The target is a bacterial four helix bundle protein.

Target sequence: MKTFRTFRLASKFYKLCRALPLKGTMRDQLLRAASSIALNLAEGRGKSSLKDQRRFFHIALGSLRECQAIFILEELEESPAYKVLDSLGAHLYRLIQNMQ

Starting minibinder sequence: SIKKIFKKLARAIKKILKESKKVPSNKRIKALLKSFLARVRKEKTKSPKLIRRYGQAIELLAAAFINQNPDADPKDIKRIVKAAIKVIDRLLK

Predicted complex (target, then binder):
Amino acid sequence: MKTFRTFRLASKFYKLCRALPLKGTMRDQLLRAASSIALNLAEGRGKSSLKDQRRFFHIALGSLRECQAIFILEELEESPAYKVLDSLGAHLYRLIQNMQ
Amino acid sequence: SIKKIFKKLARAIKKILKESKKVPSNKRIKALLKSFLARVRKEKTKSPKLIRRYGQAIELLAAAFINQNPDADPKDIKRIVKAAIKVIDRLLK
């Protein structure tokens, strides 16, 4: 349930990123990093061992940090997408902590 | 001077890129670091707000590198973090 909710936030974030006024390579980098969050959440959910799940969730967290850096560099912190990204980070962090 | 500060920032980003060769690489993070370096080189105006933004970006990229390399040797990760902290400390002075 918590993984599904976090995945839904990642999907919402991706959709909001598509609407941002970004162009060229930075847009491509953002969209790839944003989709990587959702894909690694889905991949981790399918694993039977906590070690494998934790590994994929940490990779998702890294992709989230890439998105955060892009938002700062592009000065997009006031966008609704950034607020969703912040919430997504909190949910992902809790997922990782709950696996201990 | 502003030129000197951004020269040191560019050097720090290059050092993070160099240290990243010692761990499994993420092509997106390296490409993003290169894009960040290009932005730093274009920057003409220094302000406390801009310094905080660049510090945040460096910290986030170092954290992304750590998170995407969970099996990396802690010594290699520590060197990347130390490089980022040194740049942030220099920028805040």

Every structure and binding outcome here is a computed prediction, and none is measured.

Q: Suppose step 1 introduces A38R+N67L into the starting binder. What happens to its binding?

A: It is predicted to improve, and this design becomes the current lead. On binder helix 3, N67 lies against target L61 and G62; leucine keeps both and also reaches H58. Position 38, on helix 2, has no steady contact before or after. Better nonpolar packing at 67 is the likely reason, though the edits are not tested separately.

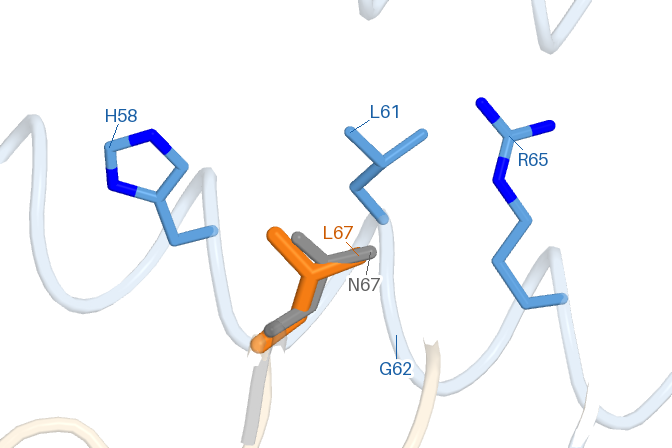
N67L, with the old side chain in gray, the new one in orange and target H58, L61, G62 and R65 in blue. Dashes in these pictures mark polar contacts in a single prediction; only those that persist from model to model count as bonds in the text.

Q: Does R39F+R53E, in step 2, cost us any binding?

A: Yes, a large loss is predicted, so the current lead stays. Binder R39 forms a salt bridge with target E74, while binder R53 hydrogen-bonds to the backbone of target I72 and touches E75. The variant cannot be placed reliably on the target. A glutamate facing this acidic patch is plausibly repelled.

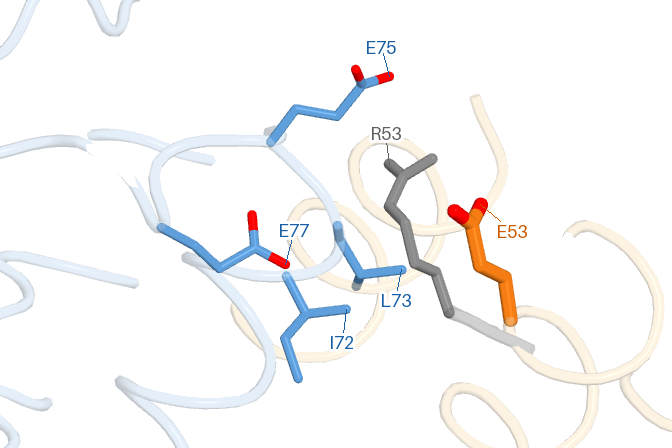
R53E, overlaid on the earlier design's pose, with target I72, L73, E75 and E77.

Q: Is binding lower or higher after R39K+L60A+L67N in step 3?

A: Much lower, as modelled, and the edits are dropped. Binder K39 loses the arginine's bonds to target L73 and E74. Binder L60 rests on target Q68 and A69, whereas alanine only grazes R65 and A69. Asparagine at 67 keeps just target L61. Thinning several parts of the interface at once probably explains the loss.

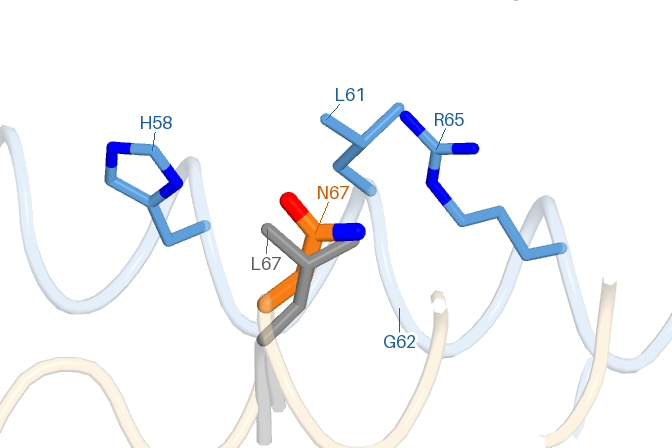
L67N with target H58, L61, G62 and R65.

Q: True or false: Q56E+A64V+Q68M, in step 4, costs the binder some binding.

A: True; the predicted loss is large, and the current lead stands. Binder A64 and Q68 both sit against target G62, and that glutamine hydrogen-bonds to the G62 backbone and target E66. Binder Q56 only brushes target I72. The variant has no dependable pose, but valine may crowd the close approach to glycine, and methionine lacks glutamine's bonding amide.

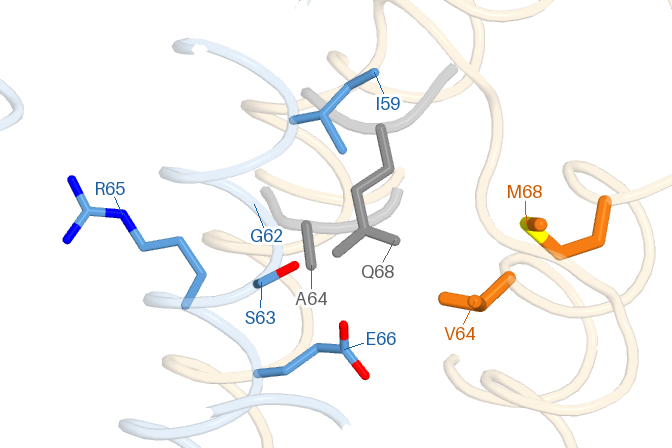
Q68M+A64V, overlaid on the earlier design's pose, with target I59, G62, S63, R65 and E66.

Q: Suppose step 5 brings in F36V+K86R. How does binding respond?

A: It is expected to improve, and both edits join the current lead. Valine at binder 36 touches target L73 as phenylalanine does, and position 86, on helix 4, makes no steady contact. Elsewhere, binder A64 gains target R65, while binder R28 loses target A33 and S63. These shifts do not clearly explain the gain.

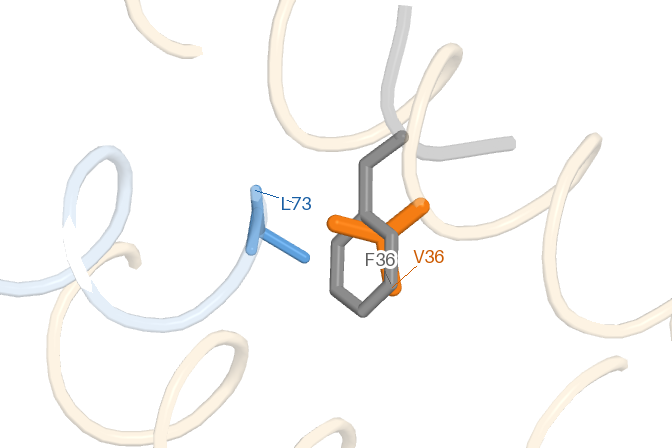
F36V with target L73.

Q: Does step 6, P24G+A31L+Q56R, cost anything in binding?

A: No, it gains predicted binding, and the edits are carried forward. Binder loop position 24 stays off the interface, 31 still skims target Q29, and 56 still lies against target I72. Arginine may suit the acidic residues beyond I72, but no new contact accounts for the result.

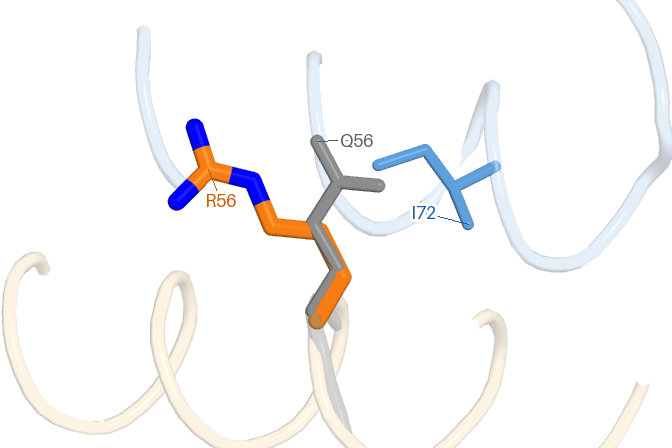
Q56R with target I72.

Q: Is binding lower or higher after R56F+L60S in step 7?

A: Lower, by prediction, so neither edit is kept. On binder helix 3, F56 keeps target I72 and adds target Q68. Serine at 60 retains target R65 and A69 but loses Q68. A small polar side chain probably covers this patch less well than leucine, though removing the charge at 56 could also matter.

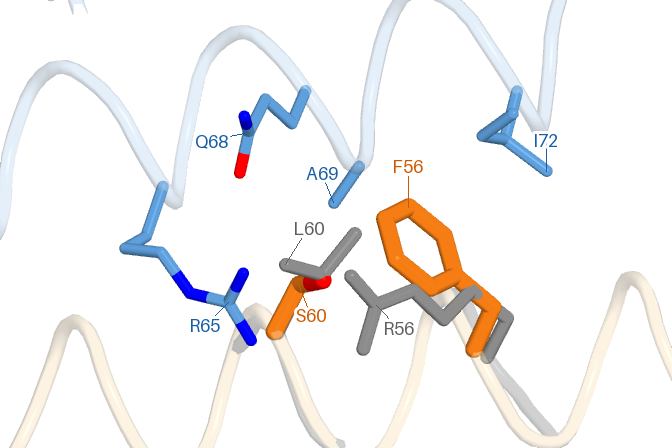
L60S+R56F with target R65, Q68, A69 and I72.

Q: True or false: step 8, E19K+I51A+A72V, costs the binder some binding.

A: False; computed binding improves, making this the current lead. None of these binder positions touches the target steadily, before or after. Binder Q68 trades hydrogen bonds with the target's G62 backbone and E66 for bonds with its I59 backbone and S63, and binder A64 loses target R65. The benefit seems indirect, and its cause is unclear.

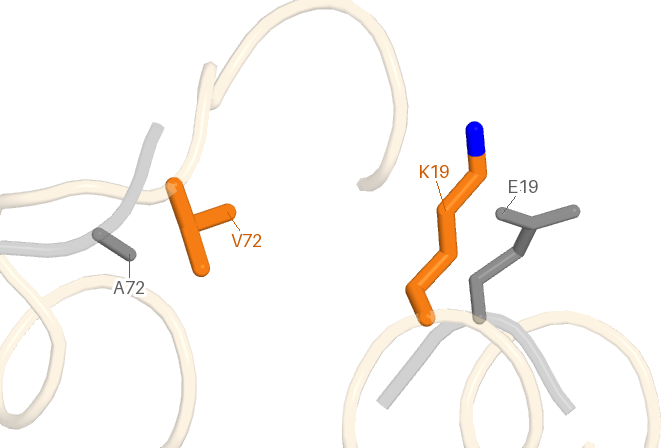
E19K+A72V, with no target residue near enough to draw.

Q: Suppose R28H+A57M is introduced in step 9. What happens to binding?

A: It is predicted to weaken sharply, and the current lead stays. On helix 2, binder R28 lies along target R32 and A33, hydrogen-bonds to S63 and forms a salt bridge with E66. The shorter, mostly neutral histidine keeps only R32. Binder M57 adds target I72 to alanine's L73 contact, but binder V36 and Y54 lose L73. Lost polar bonds and crowding may both contribute.

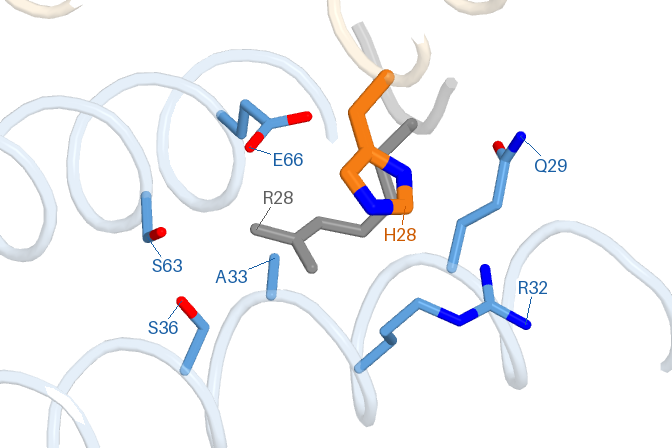
R28H with target Q29, R32, A33, S36, S63 and E66.

Q: Does R28Q+I29L+L67Y, in step 10, cost us any binding?

A: No, predicted binding roughly holds, though the current lead is not replaced. Binder Q28 gives up the salt bridge but hydrogen-bonds to target R32, E66 and the Q29 backbone, suggesting that a neutral side chain can serve here. Binder L29 keeps target E66. Tyrosine at 67 retains leucine's partners and adds target R65, which may offset losses elsewhere.

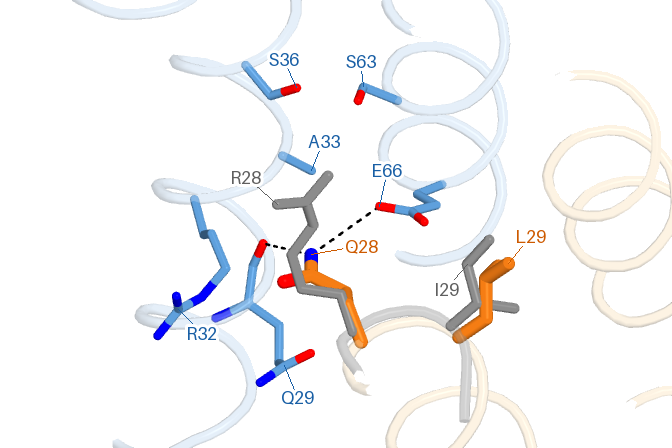
R28Q+I29L with target Q29, R32, A33, S36, S63 and E66.

Q: Is binding lower or higher after R28K+I29R+R53K in step 11?

A: Far lower in the prediction, and the edits are discarded. In the current lead, binder R28 and I29 meet target E66, and binder R53 pairs with target E77. The variant finds no convincing placement. Lysine keeps the charge but perhaps not arginine's reach and bonding geometry; the bulky, charged R29 could equally be responsible.

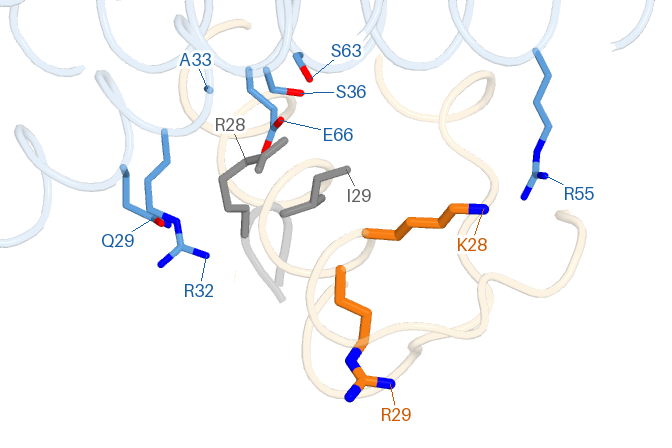
R28K+I29R, overlaid on the earlier design's pose, with target residues including R32, R55, S63 and E66.

Q: True or false: L60Y+L67A+Q68S, in step 12, costs some binding.

A: True, modelled binding falls, and the current lead stands. Binder Y60 adds target R65 and I72 to leucine's contacts. However, binder A67 loses target H58 and G62, and binder S68 loses the hydrogen bonds to target I59 and S63. Shortening these side chains at the end of helix 3 may outweigh anything tyrosine adds.

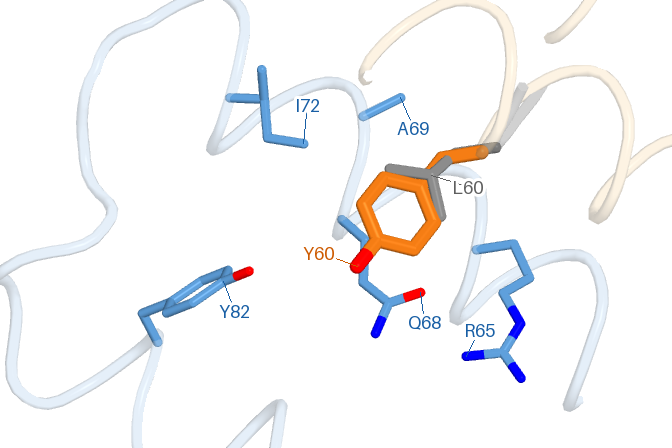
L60Y with target R65, Q68, A69, I72 and Y82.

Q: Suppose step 13 introduces I29E+A57V+A64E. What becomes of binding?

A: It is expected to drop steeply, so the edits are left behind. Beforehand, binder I29 touches target E66, binder A57 meets target L73, and binder A64 faces target G62. Afterward, no pose is trustworthy. Both glutamates would sit near target E66, suggesting repulsion, and the one at 64 may also lack room.

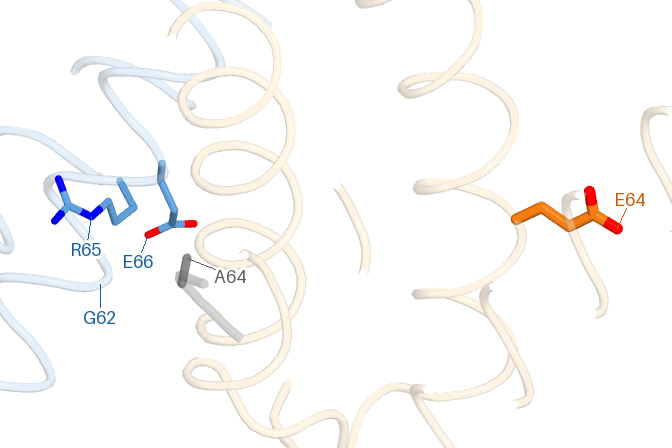
A64E, overlaid on the earlier design's pose, with target G62, R65 and E66.

Q: Does step 14, L32Y+R39N+Y54L, cost anything in binding?

A: No, computed binding is about the same, and the current lead is retained. Binder Y32 keeps target M26 and I70 and adds a hydrogen bond to E66. Binder N39 still bonds to the backbone of target L73 but loses the E74 salt bridge, while binder L54 only grazes L73. Gains and losses appear to balance.

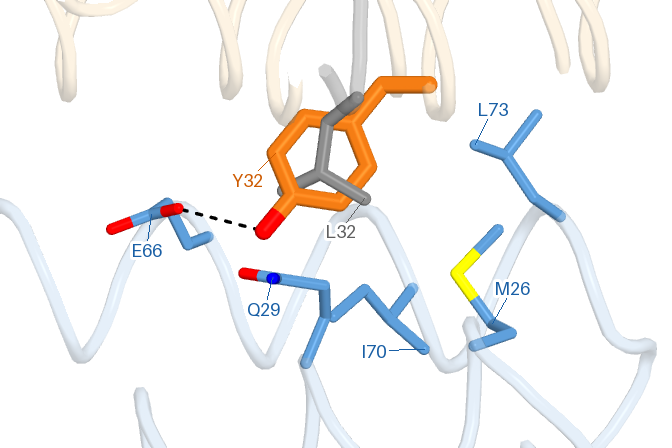
L32Y with target M26, Q29, E66, I70 and L73.

Q: Is binding lower or higher after L60Q+A64S in step 15?

A: It is predicted to be much lower, and neither edit is kept. Both new side chains retain the old partners and add target R65, and binder S64 hydrogen-bonds to the backbone of target G62. Yet binder Q68 loses its bonds to target I59 and S63. Burying polar groups here may cost more in lost hydration than the new contacts repay.

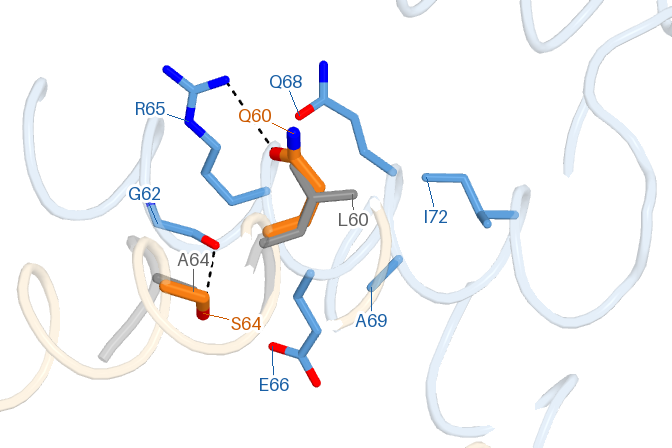
L60Q+A64S with target G62, R65, E66, Q68, A69 and I72.

Q: True or false: step 16, R39K+A64I+Q68Y, costs the binder some binding.

A: True, with a large predicted loss, so the current lead stays. Binder K39 preserves arginine's contacts this time, which points toward the other edits. Isoleucine at 64 meets target R65 and E66 instead of G62, and tyrosine at 68 merely brushes target I59, G62 and S63, without glutamine's hydrogen bonds. Their bulk probably spoils a close fit.

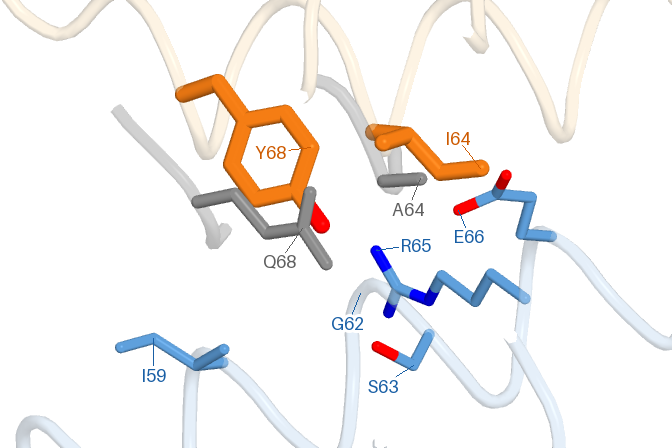
Q68Y+A64I with target I59, G62, S63, R65 and E66.

Q: Suppose step 17 makes the edits R28E+R53H. What happens to binding?

A: It weakens greatly in the model, and the edits are dropped. Binder E28 holds none of arginine's contacts, plausibly because target E66 repels it. Binder H53 keeps the backbone hydrogen bond to target I72 but loses E75 and the E77 salt bridge. Both edits remove positive charge facing acidic target residues.

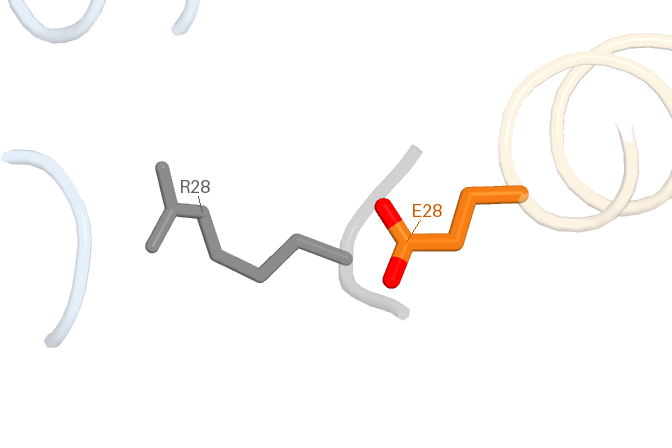
R28E, with the old binder overlaid on the new pose and no target residue near enough to draw.

Q: Does L32Y+R53W+A63R, in step 18, cost us any binding?

A: Yes, the predicted cost is heavy, and the current lead stands. The variant cannot be positioned with confidence. Binder Y32 is tolerated in step 14, so suspicion falls on the others. Tryptophan cannot replace binder R53's salt bridge with target E77, and arginine at 63 would put positive charge beside target R65, which alanine only skims.

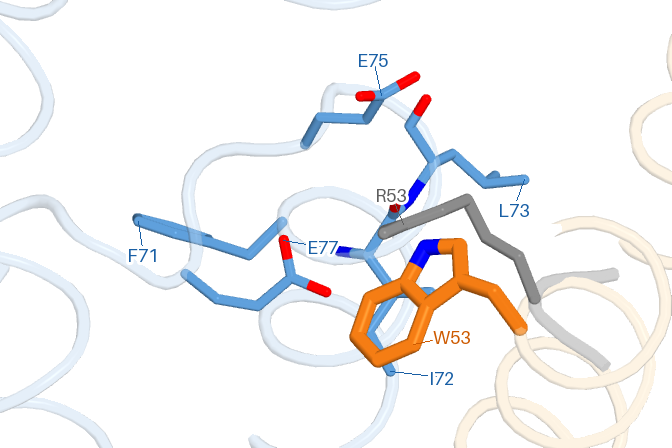
R53W, overlaid on the earlier design's pose, with target F71, I72, L73, E75 and E77.

The best design overall comes from step 8. It carries E19K+P24G+A31L+F36V+A38R+I51A+Q56R+N67L+A72V+K86R and is predicted to bind far better than the starting binder, with a confidently modelled interface.

Final sequence: SIKKIFKKLARAIKKILKKSKKVGSNKRIKLLLKSVLRRVRKEKTKSPKLARRYGRAIELLAAAFILQNPDVDPKDIKRIVKAAIRVIDRLLK

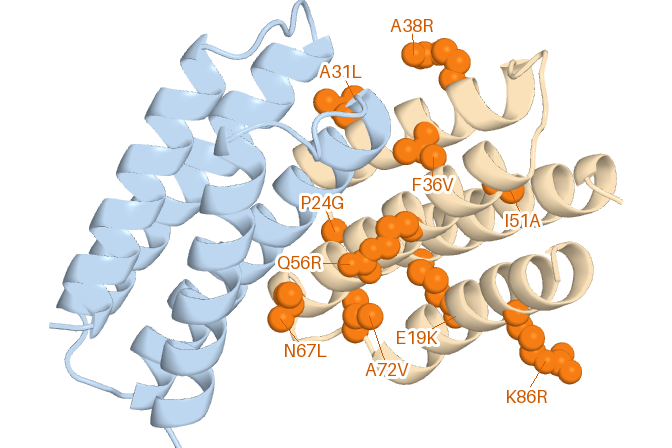
The final complex, with the target in pale blue, the binder in pale orange and side chains that differ from the start as orange spheres.

The predictions favor a binder whose helices 2 and 3 combine a nonpolar center with polar side chains facing the target's glutamates. Binder R28 meets target E66, R39 meets E74, and R53 meets E77. Every variant replacing R53 fares far worse, though always alongside other edits. Glutamine at 28 and asparagine at 39 are tolerated in combinations where they still make hydrogen bonds.

For packing, the predictions favor leucine or tyrosine at binder 32 against target M26 and I70, leucine at 60 against target Q68 and A69, and leucine or tyrosine at 67 against target H58 and L61. Valine suffices at binder 36, joining Y54 and A57 around target L73. Near target G62, they favor a small alanine at binder 64 and a hydrogen-bonding glutamine at 68.

Judging from combined edits, the changes to avoid in the binder are acidic residues facing the target's glutamates, polar replacements at 60, short side chains at 67, and anything larger or more polar than alanine at 64.